Researcher: How does a small helical protein grip a surface that mixes clustered carboxylates with exposed hydrophobic side chains and bare backbone? That is the problem posed by this site on the cell wall assembly/cell proliferation coordinating protein from Enterobacterales.

The target sequence is: MAIKLSIGIDHLDVKSVEYKYGIILPSGYIDFLKKYNGIYIGTGSYCTIPFSKVDDGEIDFQEMYGINAINPSFDLLRANEIRNEVVVLDNPFIIGADPGGNPFLINCEKSDSAVYYWDRTHIHFDNNFDYQETGEEGNVYKLSDSFSEFYGSIIVNVGGDKKIIKEHL

The starting minibinder, of 66 residues, is: MKEITRKYIRKKIRKIDKDFKSFEEFKEDFDILLDLFENTEDKKDRYLIMKHIIYLIRKYIDFLKQ

The two are predicted to dock like this:
Amino acid sequence: MAIKLSIGIDHLDVKSVEYKYGIILPSGYIDFLKKYNGIYIGTGSYCTIPFSKVDDGEIDFQEMYGINAINPSFDLLRANEIRNEVVVLDNPFIIGADPGGNPFLINCEKSDSAVYYWDRTHIHFDNNFDYQETGEEGNVYKLSDSFSEFYGSIIVNVGGDKKIIKEHL
Amino acid sequence: MKEITRKYIRKKIRKIDKDFKSFEEFKEDFDILLDLFENTEDKKDRYLIMKHIIYLIRKYIDFLKQ
């Protein structure tokens, strides 16, 4: 198996998403969408990112969602149907997930370019989260100061089969 | 009796391929999670596995909609 990259998209498609949600996306994330528009870490490959805040000292990365995915389970708009469950962030926008479906997201606020990890399944049993859940929706951790930093950590932490396949997801 | 740890659960979940090509592929993954659930005693861990089973089912439903 391998790492799948999807089909990049037009700047106008990105603007349609920004308009739909009333947000401004970070330029690094826009560049990702225009170039690749989706990542899926297939069987035989893995991506484990060191992260000292969680009890295991690491988290896993599975996928980045894309615009107009063929399979709705890889689709960015479909993934964002649950964005409003993250009540502790002012303007959450989901960009990806770990293998358990715990989202990675950005808070689309003017002064906040950070990437966050939402432990929606409660796979981590620590108290080092940055935002405590208000119900049972899951605690939120700050992962990185920017999308570019987050994306860089994915690239350097990919293991197993590193073969890349381009396939419209 | 081998104790099922959360790290072991994470590892099993990581190996499940959610890019299904057929019902048979989904069923193989579902059976892995169900077996993991049946052999896990800790209540918090059973809850976690069940949430992942639900996630897997939703991924398959989305696959059927394409």
């Amino acid at each position: 198996m391998a790492i799948k990259l999807s089909i990049g998209i037009d700047h106008l498609d990105v603007k349609s998403v920004e308009y739909k949600y009333g947000i401004i996306l970070p330029s690094g994330y826009i560049d990702f969408l225009k170039k690749y528009n989706g990542i899926y870490i297939g069987t035989g490959s893995y991506c484990t990112i060191p992260f000292s805040k969680v009890d295991d000292g690491e988290i896993d990365f599975q996928e980045m969602y894309g615009i107009n995915a063929i399979n709705p389970s890889f689709d960015l708009l479909r993934a964002n149907e649950i964005r409003n469950e993250v009540v502790v962030l002012d303007n959450p926008f989901i960009i990806g997930a770990d293998p358990g479906g715990n989202p990675f997201l950005i808070n689309c606020e003017k002064s906040d370019s950070a990437v966050y990890y939402w432990d929606r399944t409660h796979i981590h049993f620590d108290n080092n989260f940055d935002y405590q859940e208000t119900g049972e929706e899951g605690n939120v951790y700050k992962l990185s100061d920017s999308f570019s930093e987050f994306y860089g950590s994915i690239i350097v932490n990919v293991g197993g089969d590193k073969k890349i396949i381009k396939e419209h997801l | 009796m081998k104790e099922i740890t959360r790290k072991y659960i994470r590892k099993k979940i990581r190996k499940i391929d959610k890019d299904f090509k057929s019902f048979e592929e989904f069923k193989e993954d579902f059976d892995i999670l169900l077996d993991l659930f049946e052999n896990t005693e800790d209540k918090k861990d059973r809850y976690l596995i069940m949430k992942h089973i639900i996630y897997l089912i939703r991924k398959y439903i989305d696959f059927l909609k394409q």

Modeller: The binder meets it with helix 1, the following loop and helix 3. All the structures and binding changes here are computed from predicted interfaces, and none is measured.

Researcher: Would one anticipate weaker binding from Arg6→His + Arg10→Glu?

Modeller: Yes, far weaker binding is anticipated. In the starting design, Arg6 hydrogen-bonds to the backbone of target Ile123, and Arg10 forms salt bridges with target Asp56, Glu58 and Asp60. The variant has no reliable pose. A glutamate facing those acids would plausibly be repelled, though the two replacements cannot be separated.

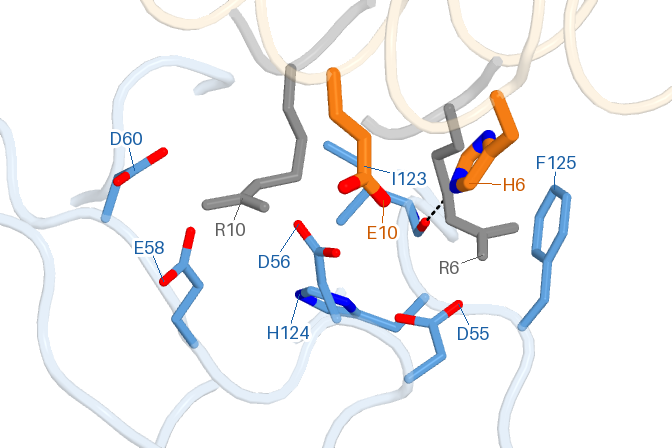
Arg6→His + Arg10→Glu near target Asp56, Glu58, Asp60 and Ile123, with old side chains gray, new ones orange and target residues blue. Each close-up shows one of several predicted models, with close polar atoms joined by dashes; only those that persist from model to model count as bonds in the text.

Researcher: Should Arg6→Ala + Leu48→Val bind worse than the incumbent, our best design so far?

Modeller: No, it is predicted to bind about the same. Ala6 only grazes target Ile123 and Phe125, while Val48, in helix 3, keeps Ile123 but loses Thr121. The long side chain of Arg6 seems dispensable here.

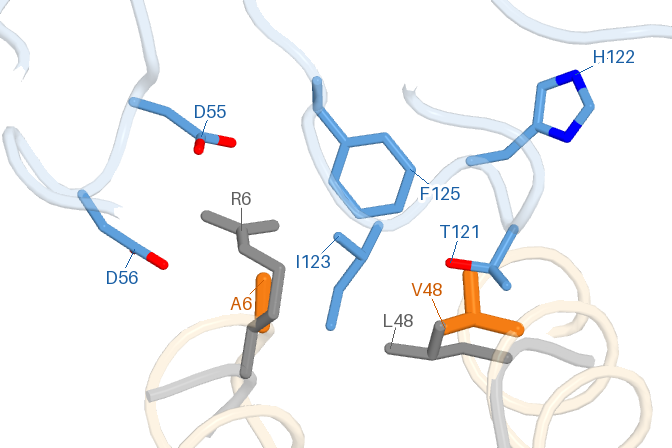
Arg6→Ala + Leu48→Val beside target Thr121, Ile123 and Phe125.

Researcher: Does Tyr55→Lys + Asp62→His weaken binding?

Modeller: Yes, greatly, in the prediction. In helix 3, Tyr55 lies against target Gly100 and Gly101, and Asp62 pairs with target Arg78. The variant cannot be placed with confidence, so neither replacement can be singled out.

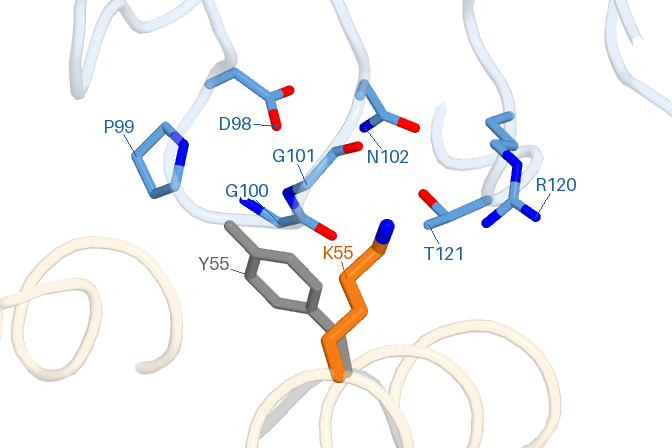
Tyr55→Lys, laid onto the earlier design's pose, near target Gly100 and Gly101.

Researcher: Is the binder improved by Tyr47→Lys?

Modeller: It appears so, with stronger binding predicted. Tyr47, in helix 3, hardly reaches target Glu136, whereas the flexible, positive lysine forms a salt bridge with it. That pairing probably explains the gain, and Lys47 is carried forward.

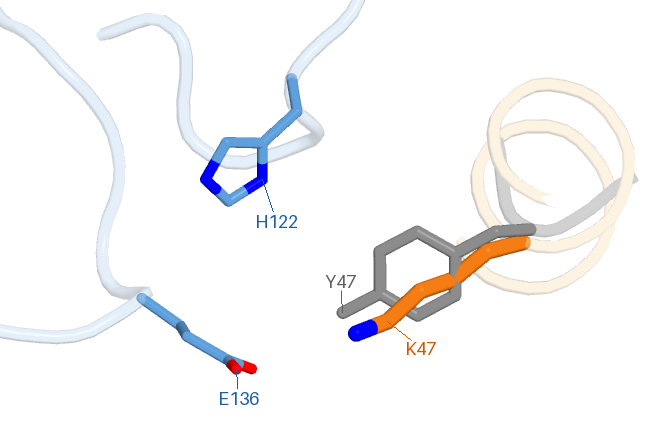
Tyr47→Lys with target His122 and Glu136.

Researcher: Would one expect Arg10→Asn + Phe63→Ser to bind less well than the new incumbent?

Modeller: Yes, much weaker binding is expected. The short, neutral Asn10 gives up all of arginine's salt bridges to the target's acidic cluster. Position 63 only brushes target Asn71 either way, so the lost charge is the likelier cause, although removing phenylalanine could also affect the binder's fold.

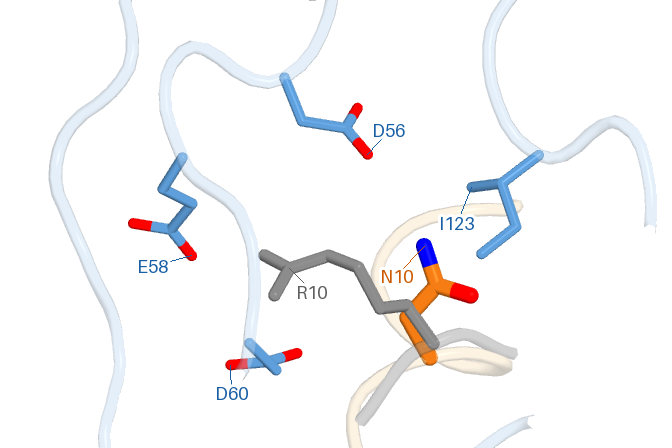
Arg10→Asn facing target Asp56, Glu58 and Asp60.

Researcher: Should Arg10→Lys + Tyr55→Asn fare worse than the incumbent?

Modeller: Yes, far worse, by the model's estimate. Lys10 keeps the charge but shifts toward target Asp55, Asp56 and Ile123, leaving Glu58 and Asp60. Asn55 trades the ring's packing on the target glycines for a hydrogen bond to the Gly100 backbone. Either change could be responsible.

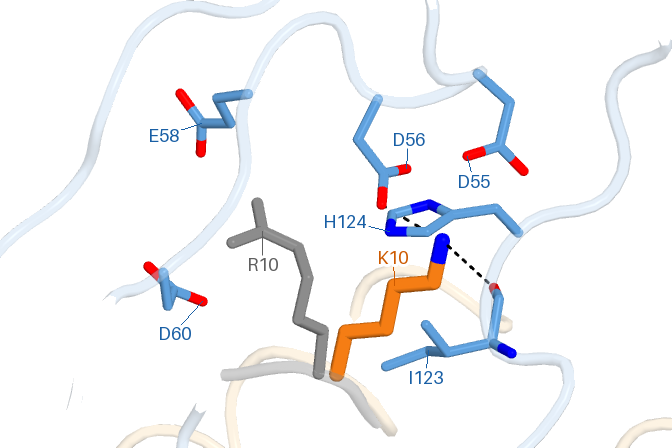
Arg10→Lys among target Asp55, Asp56, Glu58, Asp60 and Ile123.

Researcher: Does Arg10→Lys + Lys18→Phe + Lys51→Ala weaken binding?

Modeller: No, predicted binding looks unaffected. This time Lys10 reaches target Asp56, Glu58 and Asp60. In the binder's loop, Phe18 loses a hydrogen bond to target Pro99 but nestles against Tyr40, Gln62 and Pro99. Ala51, in helix 3, still touches target Thr121 but loses lysine's hydrogen bonds. Gains and losses may cancel, and the incumbent stays.

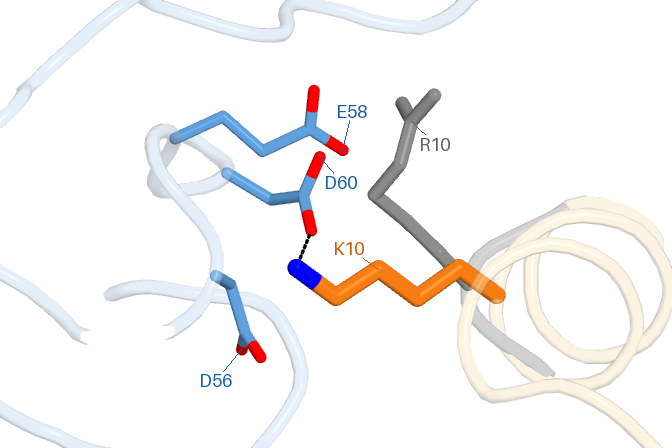
Arg10→Lys with target Asp56, Glu58 and Asp60, the old binder laid onto the new pose.

Researcher: Is the binder improved by Arg10→Lys + Ile16→Val + Leu48→Phe?

Modeller: It appears not; modelled binding worsens sharply. Lys10 keeps target Asp56 but lets go of Glu58 and Asp60. Val16 remains marginal to the interface, and Phe48 covers target Thr121 and Ile123 as leucine does. Lysine may be less dependable than arginine, whose broad guanidinium group can span neighbouring carboxylates.

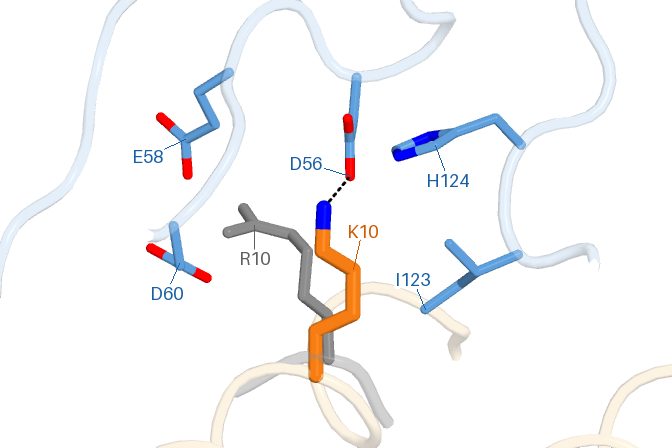
Arg10→Lys near target Asp56, Glu58, Asp60 and Ile123.

Researcher: Would one anticipate weaker binding from Lys18→Phe + Lys51→Ala + Tyr55→Asn?

Modeller: No, one would anticipate better binding. Phe18 rests on target Tyr40 and Pro99, and Ala51 stays against target Thr121. Asn55 hydrogen-bonds to the backbone of target Pro99, perhaps making up for the bond Lys18 gives up. No single replacement can take the credit, and all three enter the incumbent. Since Asn55 is tolerated here, suspicion for its earlier poor showing shifts toward Lys10.

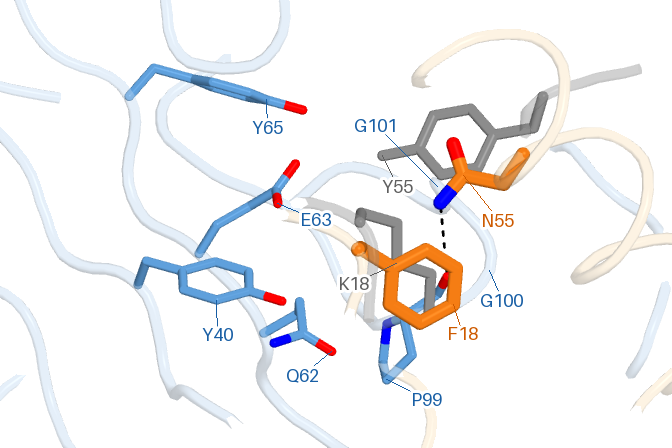
Lys18→Phe and Tyr55→Asn around target Tyr40, Pro99 and Gly100.

Researcher: Should Asp17→Val + Asp19→Lys, both in the loop, bind worse than this incumbent?

Modeller: Yes, it is predicted to be much worse. Val17 touches target Thr43 but cannot keep aspartate's hydrogen bond to Tyr40. Lys19 gains a salt bridge with target Glu167, but now faces the like charge of Lys4 and loses its hold on Tyr40. Both replacements thus loosen the loop from that tyrosine, a plausible reason for the drop.

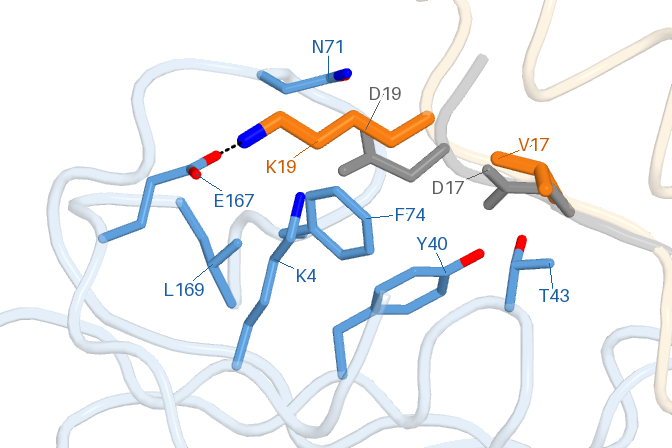
Asp17→Val + Asp19→Lys near target Lys4, Tyr40, Thr43 and Glu167.

Researcher: Does Asp19→Ala alone weaken binding?

Modeller: No, computed binding is about the same. Alanine keeps the backbone hydrogen bond to target Tyr40 and the packing against Tyr40 and Phe74. It loses both the attraction to target Lys4 and the repulsion from Glu167, which may offset each other.

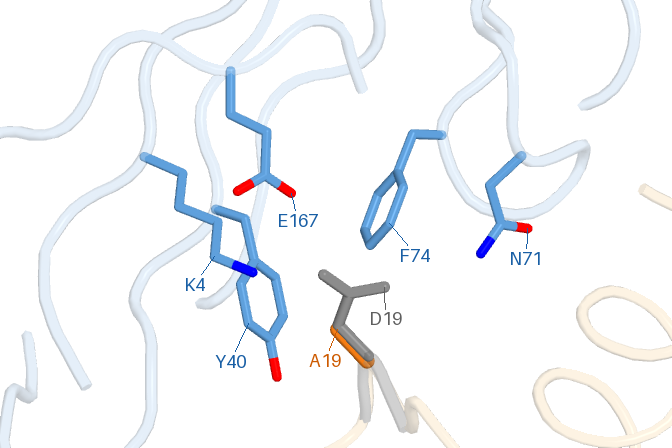
Asp19→Ala with target Lys4, Tyr40, Phe74 and Glu167.

Researcher: Is the binder improved by Arg14→Lys?

Modeller: It appears not; the prediction hardly moves. Arg14, in helix 1, leans on target Tyr46, while lysine hydrogen-bonds to target Thr48 instead. Either long, basic side chain seems to serve, and arginine stays.

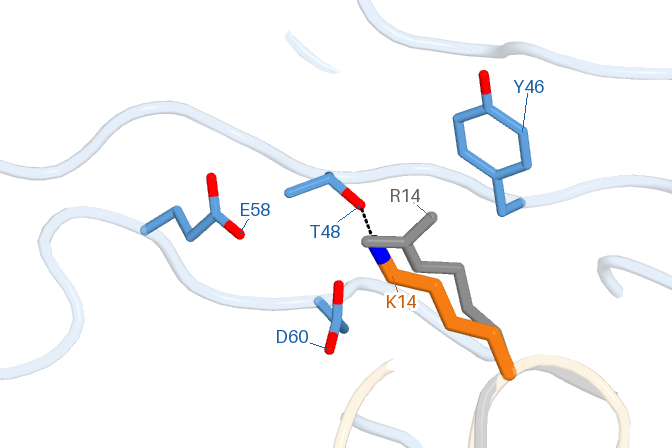
Arg14→Lys beside target Tyr46 and Thr48.

Researcher: Would one expect Arg6→Gln + Arg14→Gln + Phe18→Thr to bind less well?

Modeller: Yes, far weaker binding is expected. Gln6 loses the salt bridge to target Asp56, and Gln14 still meets target Tyr46 but carries no charge. Thr18 hydrogen-bonds to target Tyr40 without the ring's packing on Tyr40 and Pro99. Less positive charge and less buried surface may both contribute.

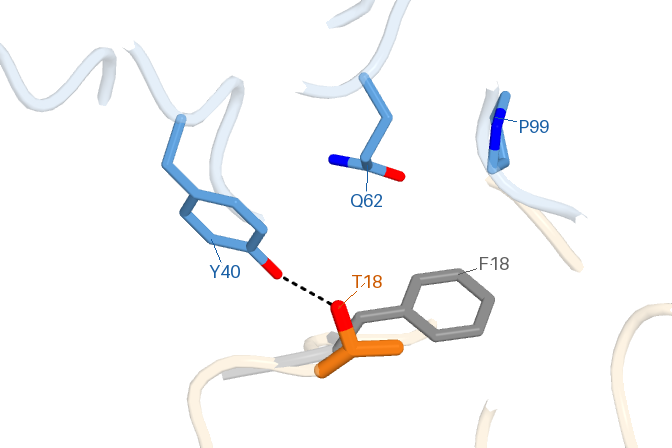
Phe18→Thr near target Tyr40, Gln62 and Pro99.

Researcher: Should Leu48→Met + Lys59→Leu bind worse than the incumbent?

Modeller: Yes, far worse in the model. Met48 sits on target Ile123 just as leucine does. Leu59, in helix 3, retains contact with target Ser73 but cannot form lysine's salt bridge with Glu63. That is the more obvious loss, though it is not tested alone.

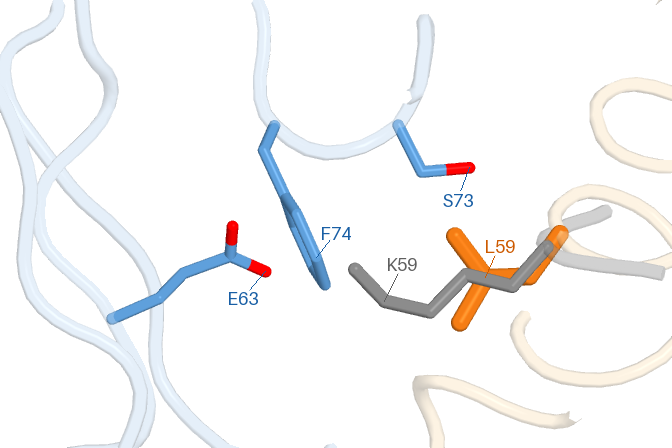
Lys59→Leu with target Glu63, Ser73 and Phe74.

Researcher: Does Lys15→Ser + Asp62→Met weaken binding?

Modeller: No, predicted binding looks unchanged. Position 15 only skims target Thr43 in either form. Met62 gives up the salt bridge to target Arg78 and the hydrogen bond to Ser73, but lies along Pro72, Ser73 and Arg78. Packing can apparently stand in for charge pairing here.

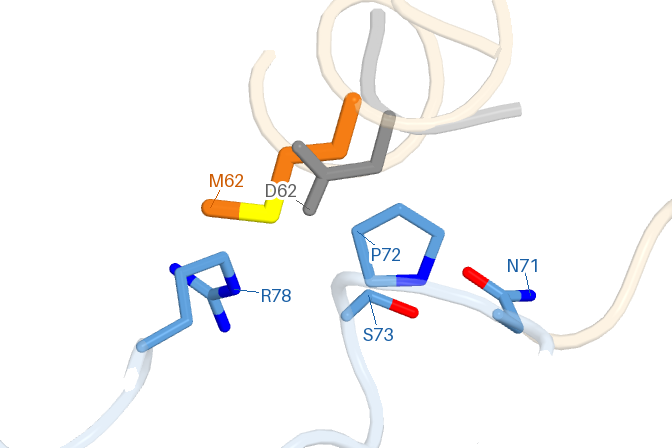
Asp62→Met against target Pro72, Ser73 and Arg78.

Researcher: Is the binder improved by Phe20→Pro + Leu48→Phe?

Modeller: It appears so; better binding is predicted, and both are kept. Position 20 has no lasting target contact before or after, and Phe48 meets target Ile123 as leucine does, so their own contacts do not explain the gain. Proline might stiffen the loop. Elsewhere, binder Arg10 regains a salt bridge to target Asp56, and binder Lys47 hydrogen-bonds to the backbone of target His122.

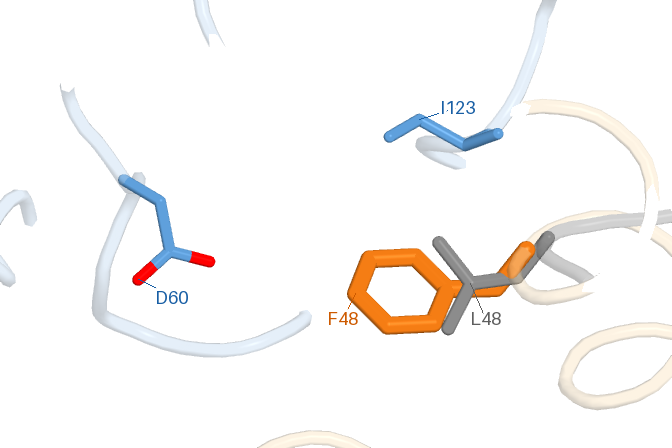
Leu48→Phe with target Asp60 and Ile123.

Researcher: Would one anticipate weaker binding from Arg14→Gln + Phe18→Asp?

Modeller: Yes, much weaker binding is anticipated. Gln14 keeps target Tyr46 and gains a backbone hydrogen bond with Gly44, but loses the one to Thr48. Asp18 holds target Tyr40 while abandoning Gln62 and Pro99. The pair also makes the binder more negative near an acidic surface, which probably hurts.

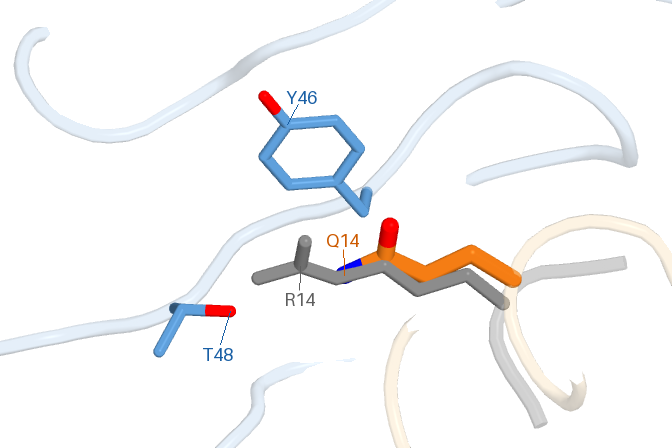
Arg14→Gln beside target Tyr46 and Thr48.

Researcher: Should Arg6→His + Ala51→Leu + Lys59→Gln bind worse than the incumbent?

Modeller: Yes, it is predicted to be far worse. His6 touches target Asp56 without a salt bridge, and the bulkier Leu51 reaches target Ile123 as well as Thr121. Gln59 scarcely meets target Glu63. As with Leu59, losing that charge pair accompanies a large drop, but the companion replacements could contribute.

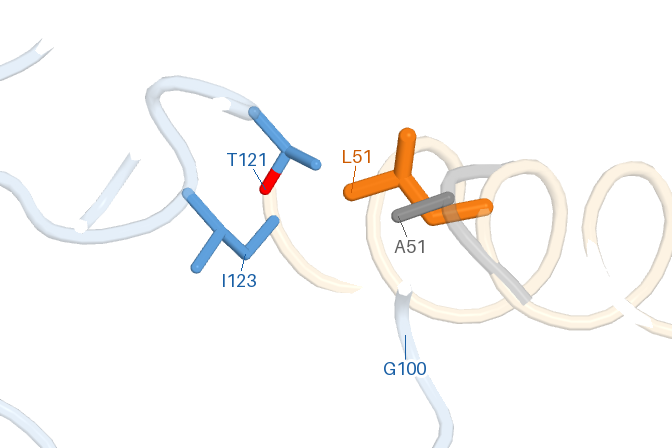
Ala51→Leu near target Gly100, Thr121 and Ile123.

Researcher: Which design comes out best overall?

Modeller: The one carrying Lys18→Phe + Phe20→Pro + Tyr47→Lys + Leu48→Phe + Lys51→Ala + Tyr55→Asn. It is predicted to bind far better than the start, with a confidently modelled interface.

Its sequence is: MKEITRKYIRKKIRKIDFDPKSFEEFKEDFDILLDLFENTEDKKDRKFIMAHIINLIRKYIDFLKQ

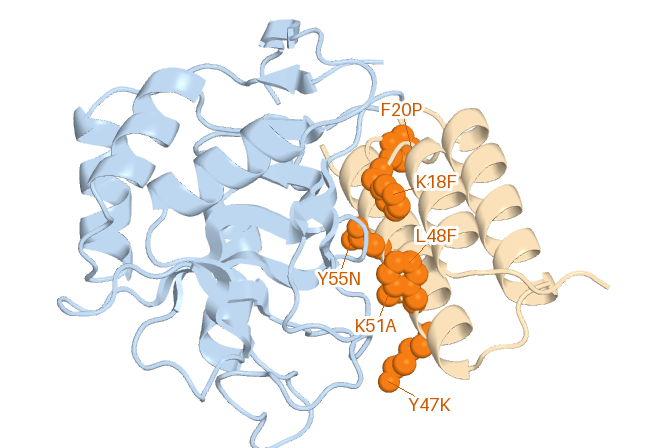
The whole final complex, target pale blue and binder pale orange, with side chains that differ from the start as orange spheres.

Researcher: What does this target want from a binder?

Modeller: The predictions favor positive charge facing its acids: arginine at binder position 10 for target Asp56, Glu58 and Asp60, and lysine at 59 for Glu63. Position 14 suits arginine or lysine. Lysine at 47 is the only gain traced to a single replacement, though in the final model it lies against target His122 and no longer pairs with Glu136.

Between the charges, they favor close packing and hydrogen bonds. Binder Asp17, Phe18 and the backbone of residue 19 hold target Tyr40, with Phe18 also covering Pro99. A hydrophobic residue at 48 meets target Ile123, Ala51 fits against Thr121, and Asn55 bonds to the Pro99 backbone. Binder Pro20 accompanies a gain without steady contact, and there is room for alanine at 6 or 19 and methionine at 62.

The changes to avoid, judged from variants with several replacements, are removing the positive charge at 10, 14 or 59, putting a small polar residue at 18, and loosening the loop's hold on target Tyr40.